Scientist: What is the target?

Colleague: Methylglyoxal synthase, an enzyme that makes methylglyoxal from dihydroxyacetone phosphate. The site is mostly helical, a hydrophobic surface bordered by charged side chains.

Scientist: The target sequence is: MKGQRNIGMVAHDERKEDLLDWVQHNLQALIPHRIFATGTTGGLLRQRFGDLTITPMKSGPLGGDQQLGSMIAEGRLDMLFFLIDPMAPHPHDVDIKALLRLAVLYNIPAAYNRSTADFLITSPFMTGEYIPEIKDYTPYVKRLGAK

The starting design, a 94-residue minibinder, is: GDDDDDDDRRERFRRKFRRLIIAMLFLYENFEEYKEEQRRLIREEGDGEDSEEAIRLADIILTIRFLRTIYAIFKDPIKDLIRDLLGDDDDDDR

Backbone model:
């Protein structure tokens, strides 16, 4: 990753206002980048922040998380900001877990709360050169295949 | 070009293909863990005698969701990987 980042943005319903506030506070740092945000969040971001380059994805129920997952698997998503609601009644949603596991597997920077997002957006790696190292999970795959 | 260019292309294909297979297996494991969690919750919440039917229905629904998820995530990465292996020269003019 160098220069312009492709940034995924997702927020649970109760975290959307926190995400919008965070984006407002970090607007100048975000302007050089491309933002891919799920449905309602993407619409709100585009409506509120005309200076940002925002591609709205489908809503979560319609497959927005899967679109972001596809971008990760293609190597087309550089970072993920996913503000998680700890009080959400569905903390084990399979689509959310799949997206998070793909981010781990491909070792992209990911923030699940505002504090981590603050650390990522201020990192020299936002604008400098950074190449994530991807671990070889072949031994893990062989163990799964044996089952 | 040299023979090294063709070897580099095949090596990139193998590496990317392996990564896609690993990603599918991680998601399969995630799906199986999620199904088992749902079965456990149904047993704990239910009165016992309708739990088996509820589990069967949940498994069907979750299996359909898994298949849709895999298709949605991986159809385009797989198409791109095959296109890169075959060296398609015609798609860059759009």
């Amino acid at each position: 990753m160098k220069g312009q980042r492709n940034i995924g943005m997702v927020a649970h319903d109760e975290r959307k206002e926190d995400l919008l506030d965070w984006v407002q506070h970090n607007l100048q740092a975000l302007i050089p980048h491309r933002i891919f945000a799920t449905g309602t969040t993407g619409g709100l971001l585009r409506q509120r922040f005309g200076d940002l380059t925002i591609t709205p994805m489908k809503s979560g129920p319609l497959g927005g998380d899967q679109q972001l997952g596809s971008m990760i698997a293609e190597g087309r998503l550089d970072m993920l900001f996913f503000l998680i609601d700890p009080m959400a009644p569905h903390p084990h949603d399979v689509d959310i877990k799949a997206l998070l596991r793909l981010a781990v597997l491909y070792n992209i920077p990911a923030a699940y709360n505002r504090s981590t997002a603050d650390f990522l957006i201020t990192s020299p790696f936002m604008t400098g050169e950074y190449i994530p190292e991807i671990k070889d999970y072949t031994p893990y795959v062989k163990r799964l295949g044996a089952k | 070009g040299d023979d090294d260019d063709d070897d580099d292309r095949r090596e990139r294909f193998r590496r990317k293909f392996r990564r896609l297979i690993i990603a599918m297996l991680f998601l399969y494991e995630n799906f199986e863990e999620y199904k088992e969690e749902q079965r456990r919750l149904i047993r704990e919440e239910g009165d016992g005698e309708d739990s088996e039917e509820a589990i069967r229905l949940a498994d069907i629904i979750l299996t359909i969701r898994f298949l849709r998820t895999i298709y949605a995530i991986f159809k385009d990465p797989i198409k791109d990987l095959i296109r890169d292996l075959l060296g398609d020269d015609d798609d860059d003019d759009r």

How do they meet?

Colleague: The binder's first helix lies across target V94, A98, R101, L102 and L105, reaching Y137, Y140 and V141. Its second helix meets target Q66, S70, A73 and E74. All structures and binding effects here are computed, not measured.

Scientist: Binder R19 only grazes target L105, Y106 and I134. What is the predicted effect of R19K on complex formation?

Colleague: It is predicted to be disfavoured. The variant has no reliable pose. Lysine keeps the charge, so arginine's reach or flat guanidinium group may matter, but such faint contacts don't explain the result.

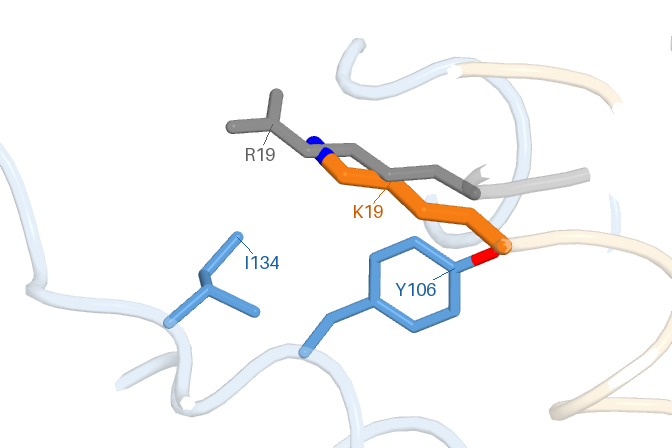
R19K near target Y106 and I134, with the old side chain gray, the new one orange and target residues blue. The close-ups each come from a single predicted structure, whose polar contacts are dashed; the text follows the consensus of the predictions, so the two can differ.

Scientist: Binder L20, in the first helix, brushes target A73 and Y106. Does L20H leave binding intact?

Colleague: Yes, and predicted binding improves. H20 packs against both and hydrogen-bonds to Y106, so a polar ring probably suits this spot by offering the tyrosine a partner. Elsewhere, binder F31 gains contact with target V94, while binder I22 leaves target L105 and binder T69 loses its hydrogen bond to target D95. This becomes the template, the design that receives further edits.

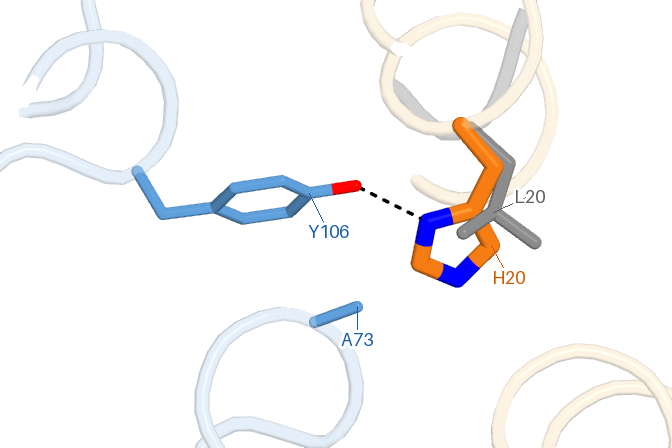
L20H with target A73 and Y106.

Scientist: Binder L25 rests on target V141, and binder D76 sits near the like-charged target E74. How does L25I/D76L fare against the template?

Colleague: It fares worse in the prediction. I25 still meets V141, but L76 makes no lasting contact. Binder I73 gains target G69, while binder H20 stops packing against target Y106. That loss may outweigh any relief from repulsion, though neither edit can be singled out.

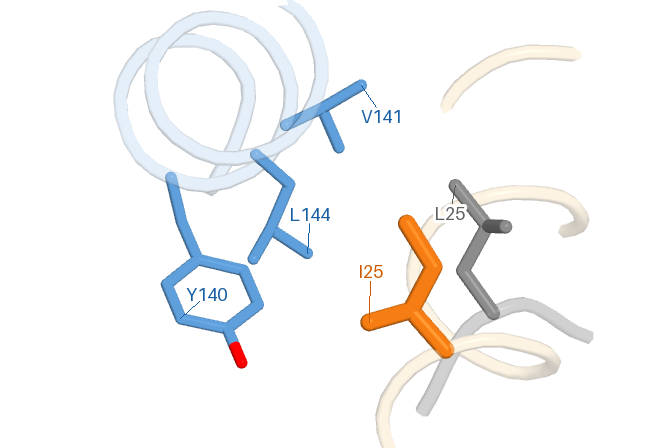
The L25I edit with target Y140, V141 and L144.

Scientist: Binder D80, in the second helix, also lies near target E74. Is D80K a weaker or stronger partner?

Colleague: Stronger, the prediction suggests. K80 packs against E74. No salt bridge shows, so the likely benefit is replacing a repelling charge with a compatible one. D80K joins L20H in the template.

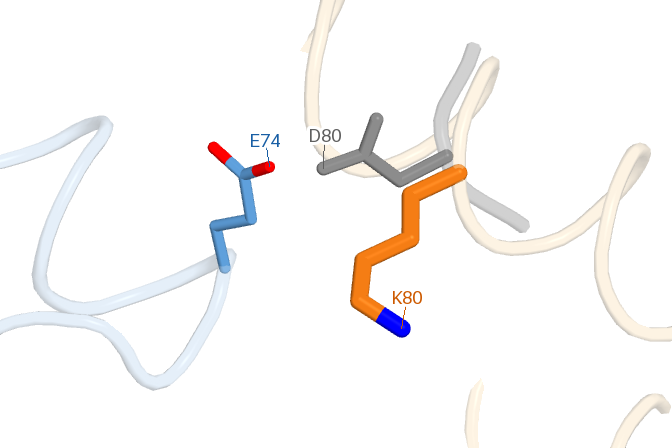
D80K beside target E74.

Scientist: Binder T69 hydrogen-bonds to target Q66. Binder I73 packs against target Q66 and L102, with a backbone hydrogen bond to target S70. What should T69S/I73P do to complex formation?

Colleague: It is predicted to be strongly disfavoured. No dependable pose emerges. Proline lacks a backbone amide hydrogen and may distort the second helix, while serine gives up threonine's methyl group. Either could contribute.

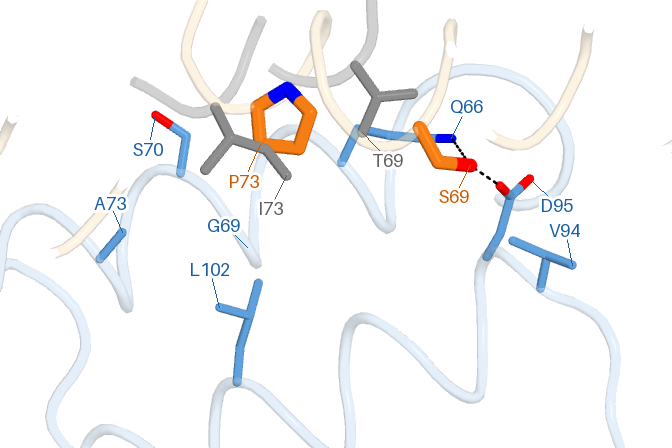
T69S/I73P with target residues including Q66, S70, D95 and L102.

Scientist: Binder E33 forms a salt bridge with target R101. Does binding survive E33N?

Colleague: Predicted binding is severely impaired. N33 has no persistent contact with the target. Asparagine is shorter and neutral, so it probably lacks both the reach and the charge to hold the arginine.

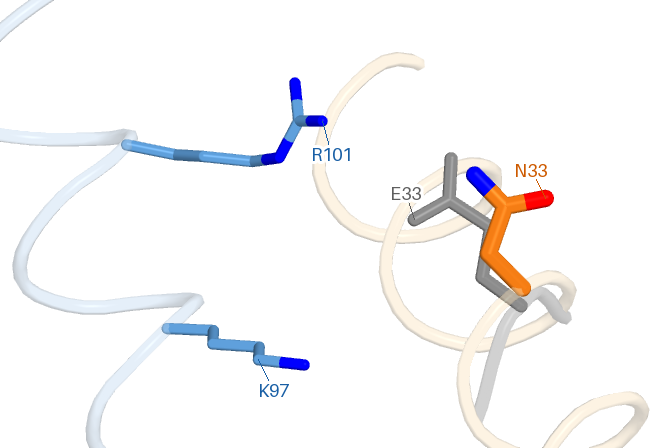
E33N with target K97 and R101.

Scientist: Binder P77 sits against target A73 and E74. How does P77G compare with the template?

Colleague: It is predicted to fare far worse. The variant cannot be placed with confidence. Glycine removes the ring that did the packing and frees the backbone, which may loosen this part of the second helix.

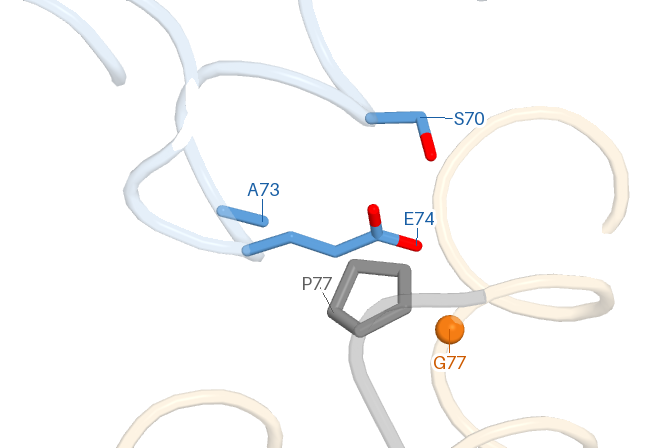
P77G with target S70, A73 and E74.

Scientist: Binder Y34 leans on target V94. Does Y34S make a weaker or stronger partner?

Colleague: Weaker, by the prediction. S34 hardly reaches V94. Binder L25 gains target L144, but binder H20 loses its packing against target Y106. In this template, the ring may help keep the first helix seated.

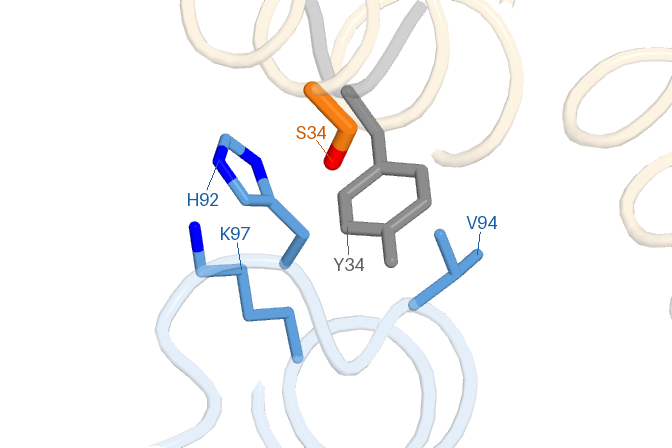
Y34S with target H92, V94 and K97.

Scientist: Binder L27 packs against target A98 and L102, and binder F31 against target V94. What is expected of L27Q/F31S?

Colleague: Complex formation is predicted to be heavily disfavoured. There is no trustworthy pose. Both edits put polar groups against nonpolar side chains, which plausibly costs hydrophobic burial, but their shares can't be separated.

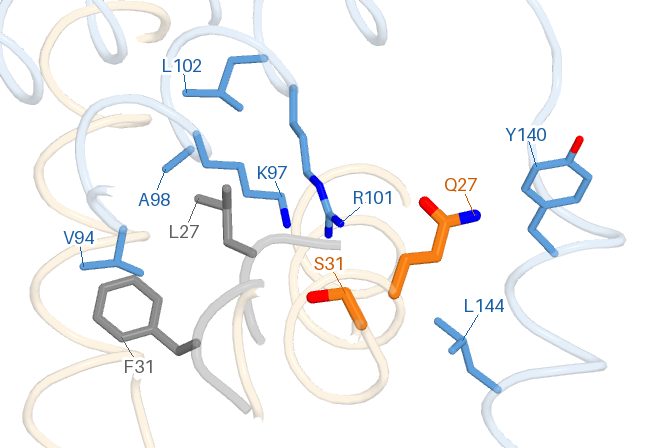
L27Q/F31S laid onto the earlier design's pose, with target residues including V94, A98 and L102.

Scientist: Does F31L, at that same contact with target V94, leave binding intact?

Colleague: No, it impairs predicted binding. L31 only skims V94. Being hydrophobic is apparently not enough here, and the larger phenylalanine ring may be needed to span the gap.

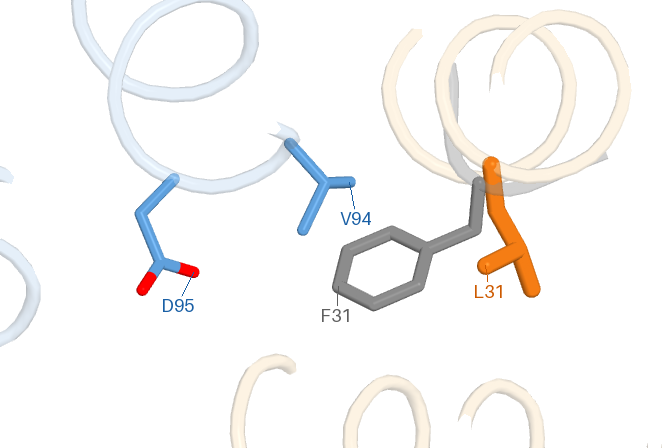
F31L with target V94 and D95.

Scientist: Binder F26 packs against target L105, Y137 and Y140, and its backbone hydrogen-bonds to target R101. How does F26A fare?

Colleague: Better, according to the prediction. A26 keeps the backbone bond and gives up the ring's packing. The contacts alone don't explain the gain, though the ring may have crowded this space. F26A goes into the template.

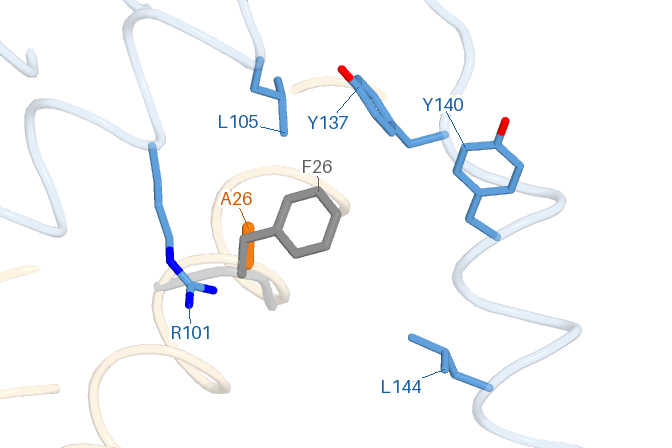
F26A with target R101, L105, Y137, Y140 and L144.

Scientist: Binder I22 touches target Y137 and V141. Binder N30 hydrogen-bonds to the backbone of target V94 and lies against target K97 and R101. Is I22A/N30L weaker or stronger?

Colleague: Stronger, it appears from the modelling. A22 meets target Y137 and Y140, and L30 trades the hydrogen bond for packing against target V94, K97, A98 and R101. Binder I21 also gains target V141, and binder L25 gains target Y140. Leucine likely suits the nonpolar stems of lysine and arginine, and alanine may let the helix settle closer. The credit belongs to the pair, and both are carried forward.

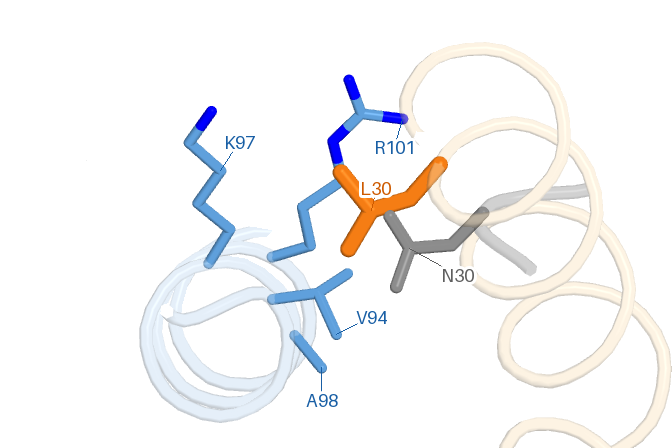
The N30L edit with target V94, K97, A98 and R101.

Scientist: Binder R19 now rests against target I134. What is the prediction for R19F?

Colleague: Complex formation is predicted to be disfavoured. F19 contacts target L105, Y106, I134 and Y137, and other packing appears along the first helix. But target R101 loses its salt bridge with binder E33 and its hydrogen bond to the backbone of binder A26. The ring may shift the helix at their expense. Since lysine also fares worse, neither charge nor bulk alone seems to replace arginine.

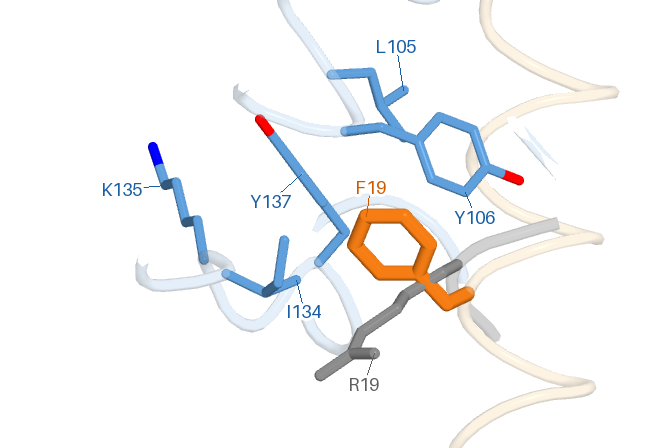
R19F with target L105, Y106, I134, K135 and Y137.

Scientist: Binder Y34 still leans on target V94. Does Y34S leave binding intact in the present template?

Colleague: Yes, predicted binding is essentially untouched. S34 again scarcely reaches V94. With binder L30 now covering that valine, the tyrosine may matter less, although edits at 22 and 26 have also entered since the earlier comparison. The template keeps Y34.

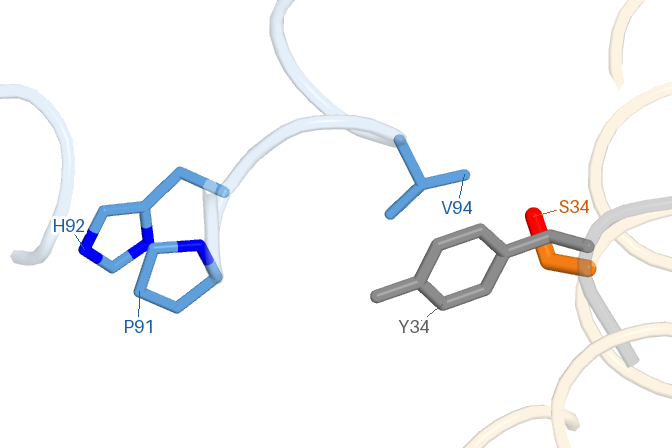
Y34S with target P91, H92 and V94.

Scientist: Binder A23 sits against target L105 and Y106, and binder L30 against target V94, K97, A98 and R101. How does A23T/L30A compare?

Colleague: It fares far worse in the prediction. No convincing pose is found. Branched threonine may crowd a tight spot, while alanine may leave a hollow where leucine lay. The pair doesn't tell us which matters more.

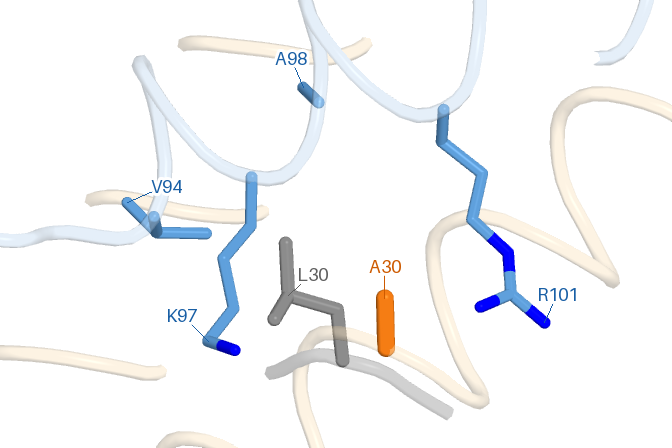
The L30A edit with target V94, K97, A98 and R101.

Scientist: Binder K80 lies against target E74. Is K80R a weaker or stronger partner?

Colleague: Apparently neither, as modelled. R80 keeps the contact with E74 but comes near the like-charged target R76. Either positive side chain seems acceptable, consistent with the earlier gain coming from removal of the aspartate. K80 stays.

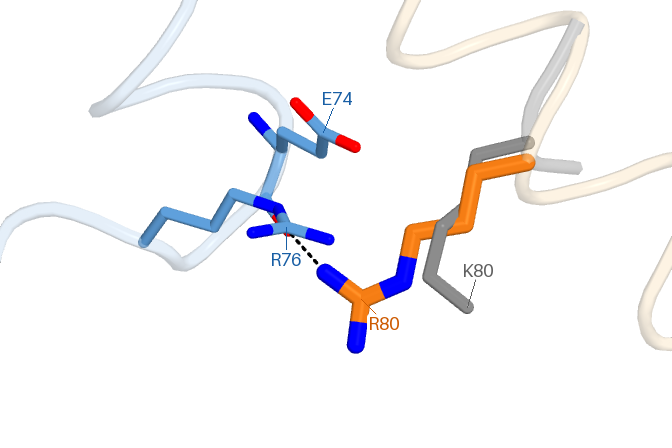
K80R with target E74 and R76.

Scientist: Binder L25 packs against target Y140 and L144, and binder P77 against target A73 and E74. What should L25Y/P77K do to complex formation?

Colleague: It is predicted to be strongly disfavoured. Y25 keeps only L144, while K77 still meets A73 and E74. Despite some new packing elsewhere, binder H20 leaves target A73, binder K80 leaves target E74, and binder I73 loses its backbone bond to target S70. Binder D76 also comes near the like-charged E74. This suggests the binder is reseated, and either edit could be responsible.

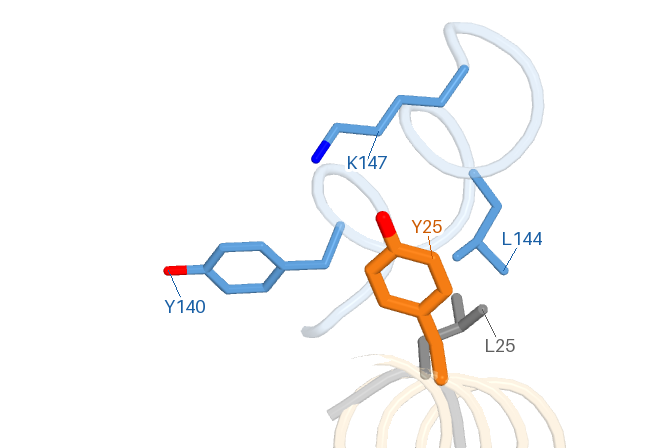
The L25Y edit with target Y140, L144 and K147.

Scientist: Binder D50, in the second helix, and binder R94, at the tail, make no regular contact with the target. Does D50A/R94N leave binding intact?

Colleague: Yes, predicted binding is about the same. Neither new residue engages the target, which probably explains the indifference. A salt bridge appears between binder R65 and target D93 without a clear benefit, and the template is unchanged.

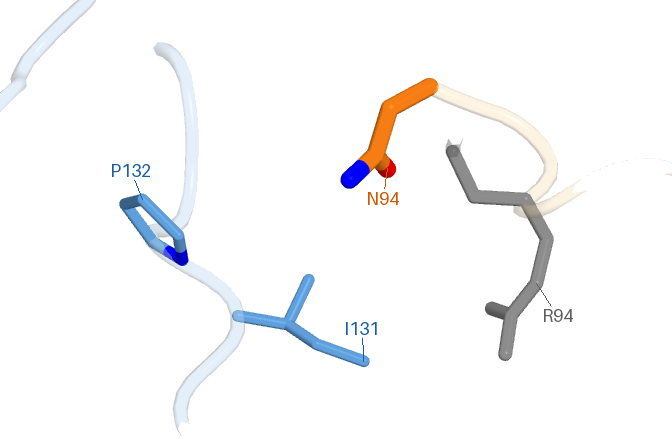
The R94N edit with target I131 and P132, the old binder laid onto the new pose.

Scientist: Which design is best overall?

Colleague: The template with L20H/I22A/F26A/N30L/D80K. It is predicted to bind far better than the start, and its interface is modelled with confidence.

Its sequence is: GDDDDDDDRRERFRRKFRRHIAAMLALYELFEEYKEEQRRLIREEGDGEDSEEAIRLADIILTIRFLRTIYAIFKDPIKKLIRDLLGDDDDDDR

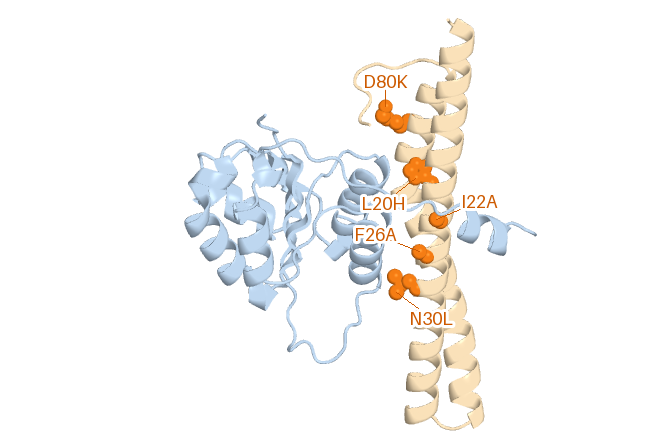
The whole final complex, with the target pale blue, the binder pale orange and side chains that differ from the start as orange spheres.

Scientist: So what does this target want from a binder?

Colleague: On the first helix, the predictions favour hydrophobic cover for target V94, A98 and L102, supplied by binder L27, L30 and F31, with Y34 less important in the later template. They favour small side chains facing target L105, Y137 and Y140, as with binder A22, A23 and A26, although only position 26 is varied alone. Binder L25 remains against target Y140 and L144. The favoured polar residues are binder E33 paired with target R101, binder H20 bonded to target Y106, and arginine at binder position 19.

On the second helix, they favour keeping binder T69, I73 and P77 against target Q66, S70, A73 and E74, with lysine or arginine at binder position 80. They argue against an acid at 80, glycine at 77, losing the salt bridge at 33, shrinking F31 or making the hydrophobic patch polar. Added bulk also deserves caution, since extra packing can come at the cost of the polar bonds to target R101.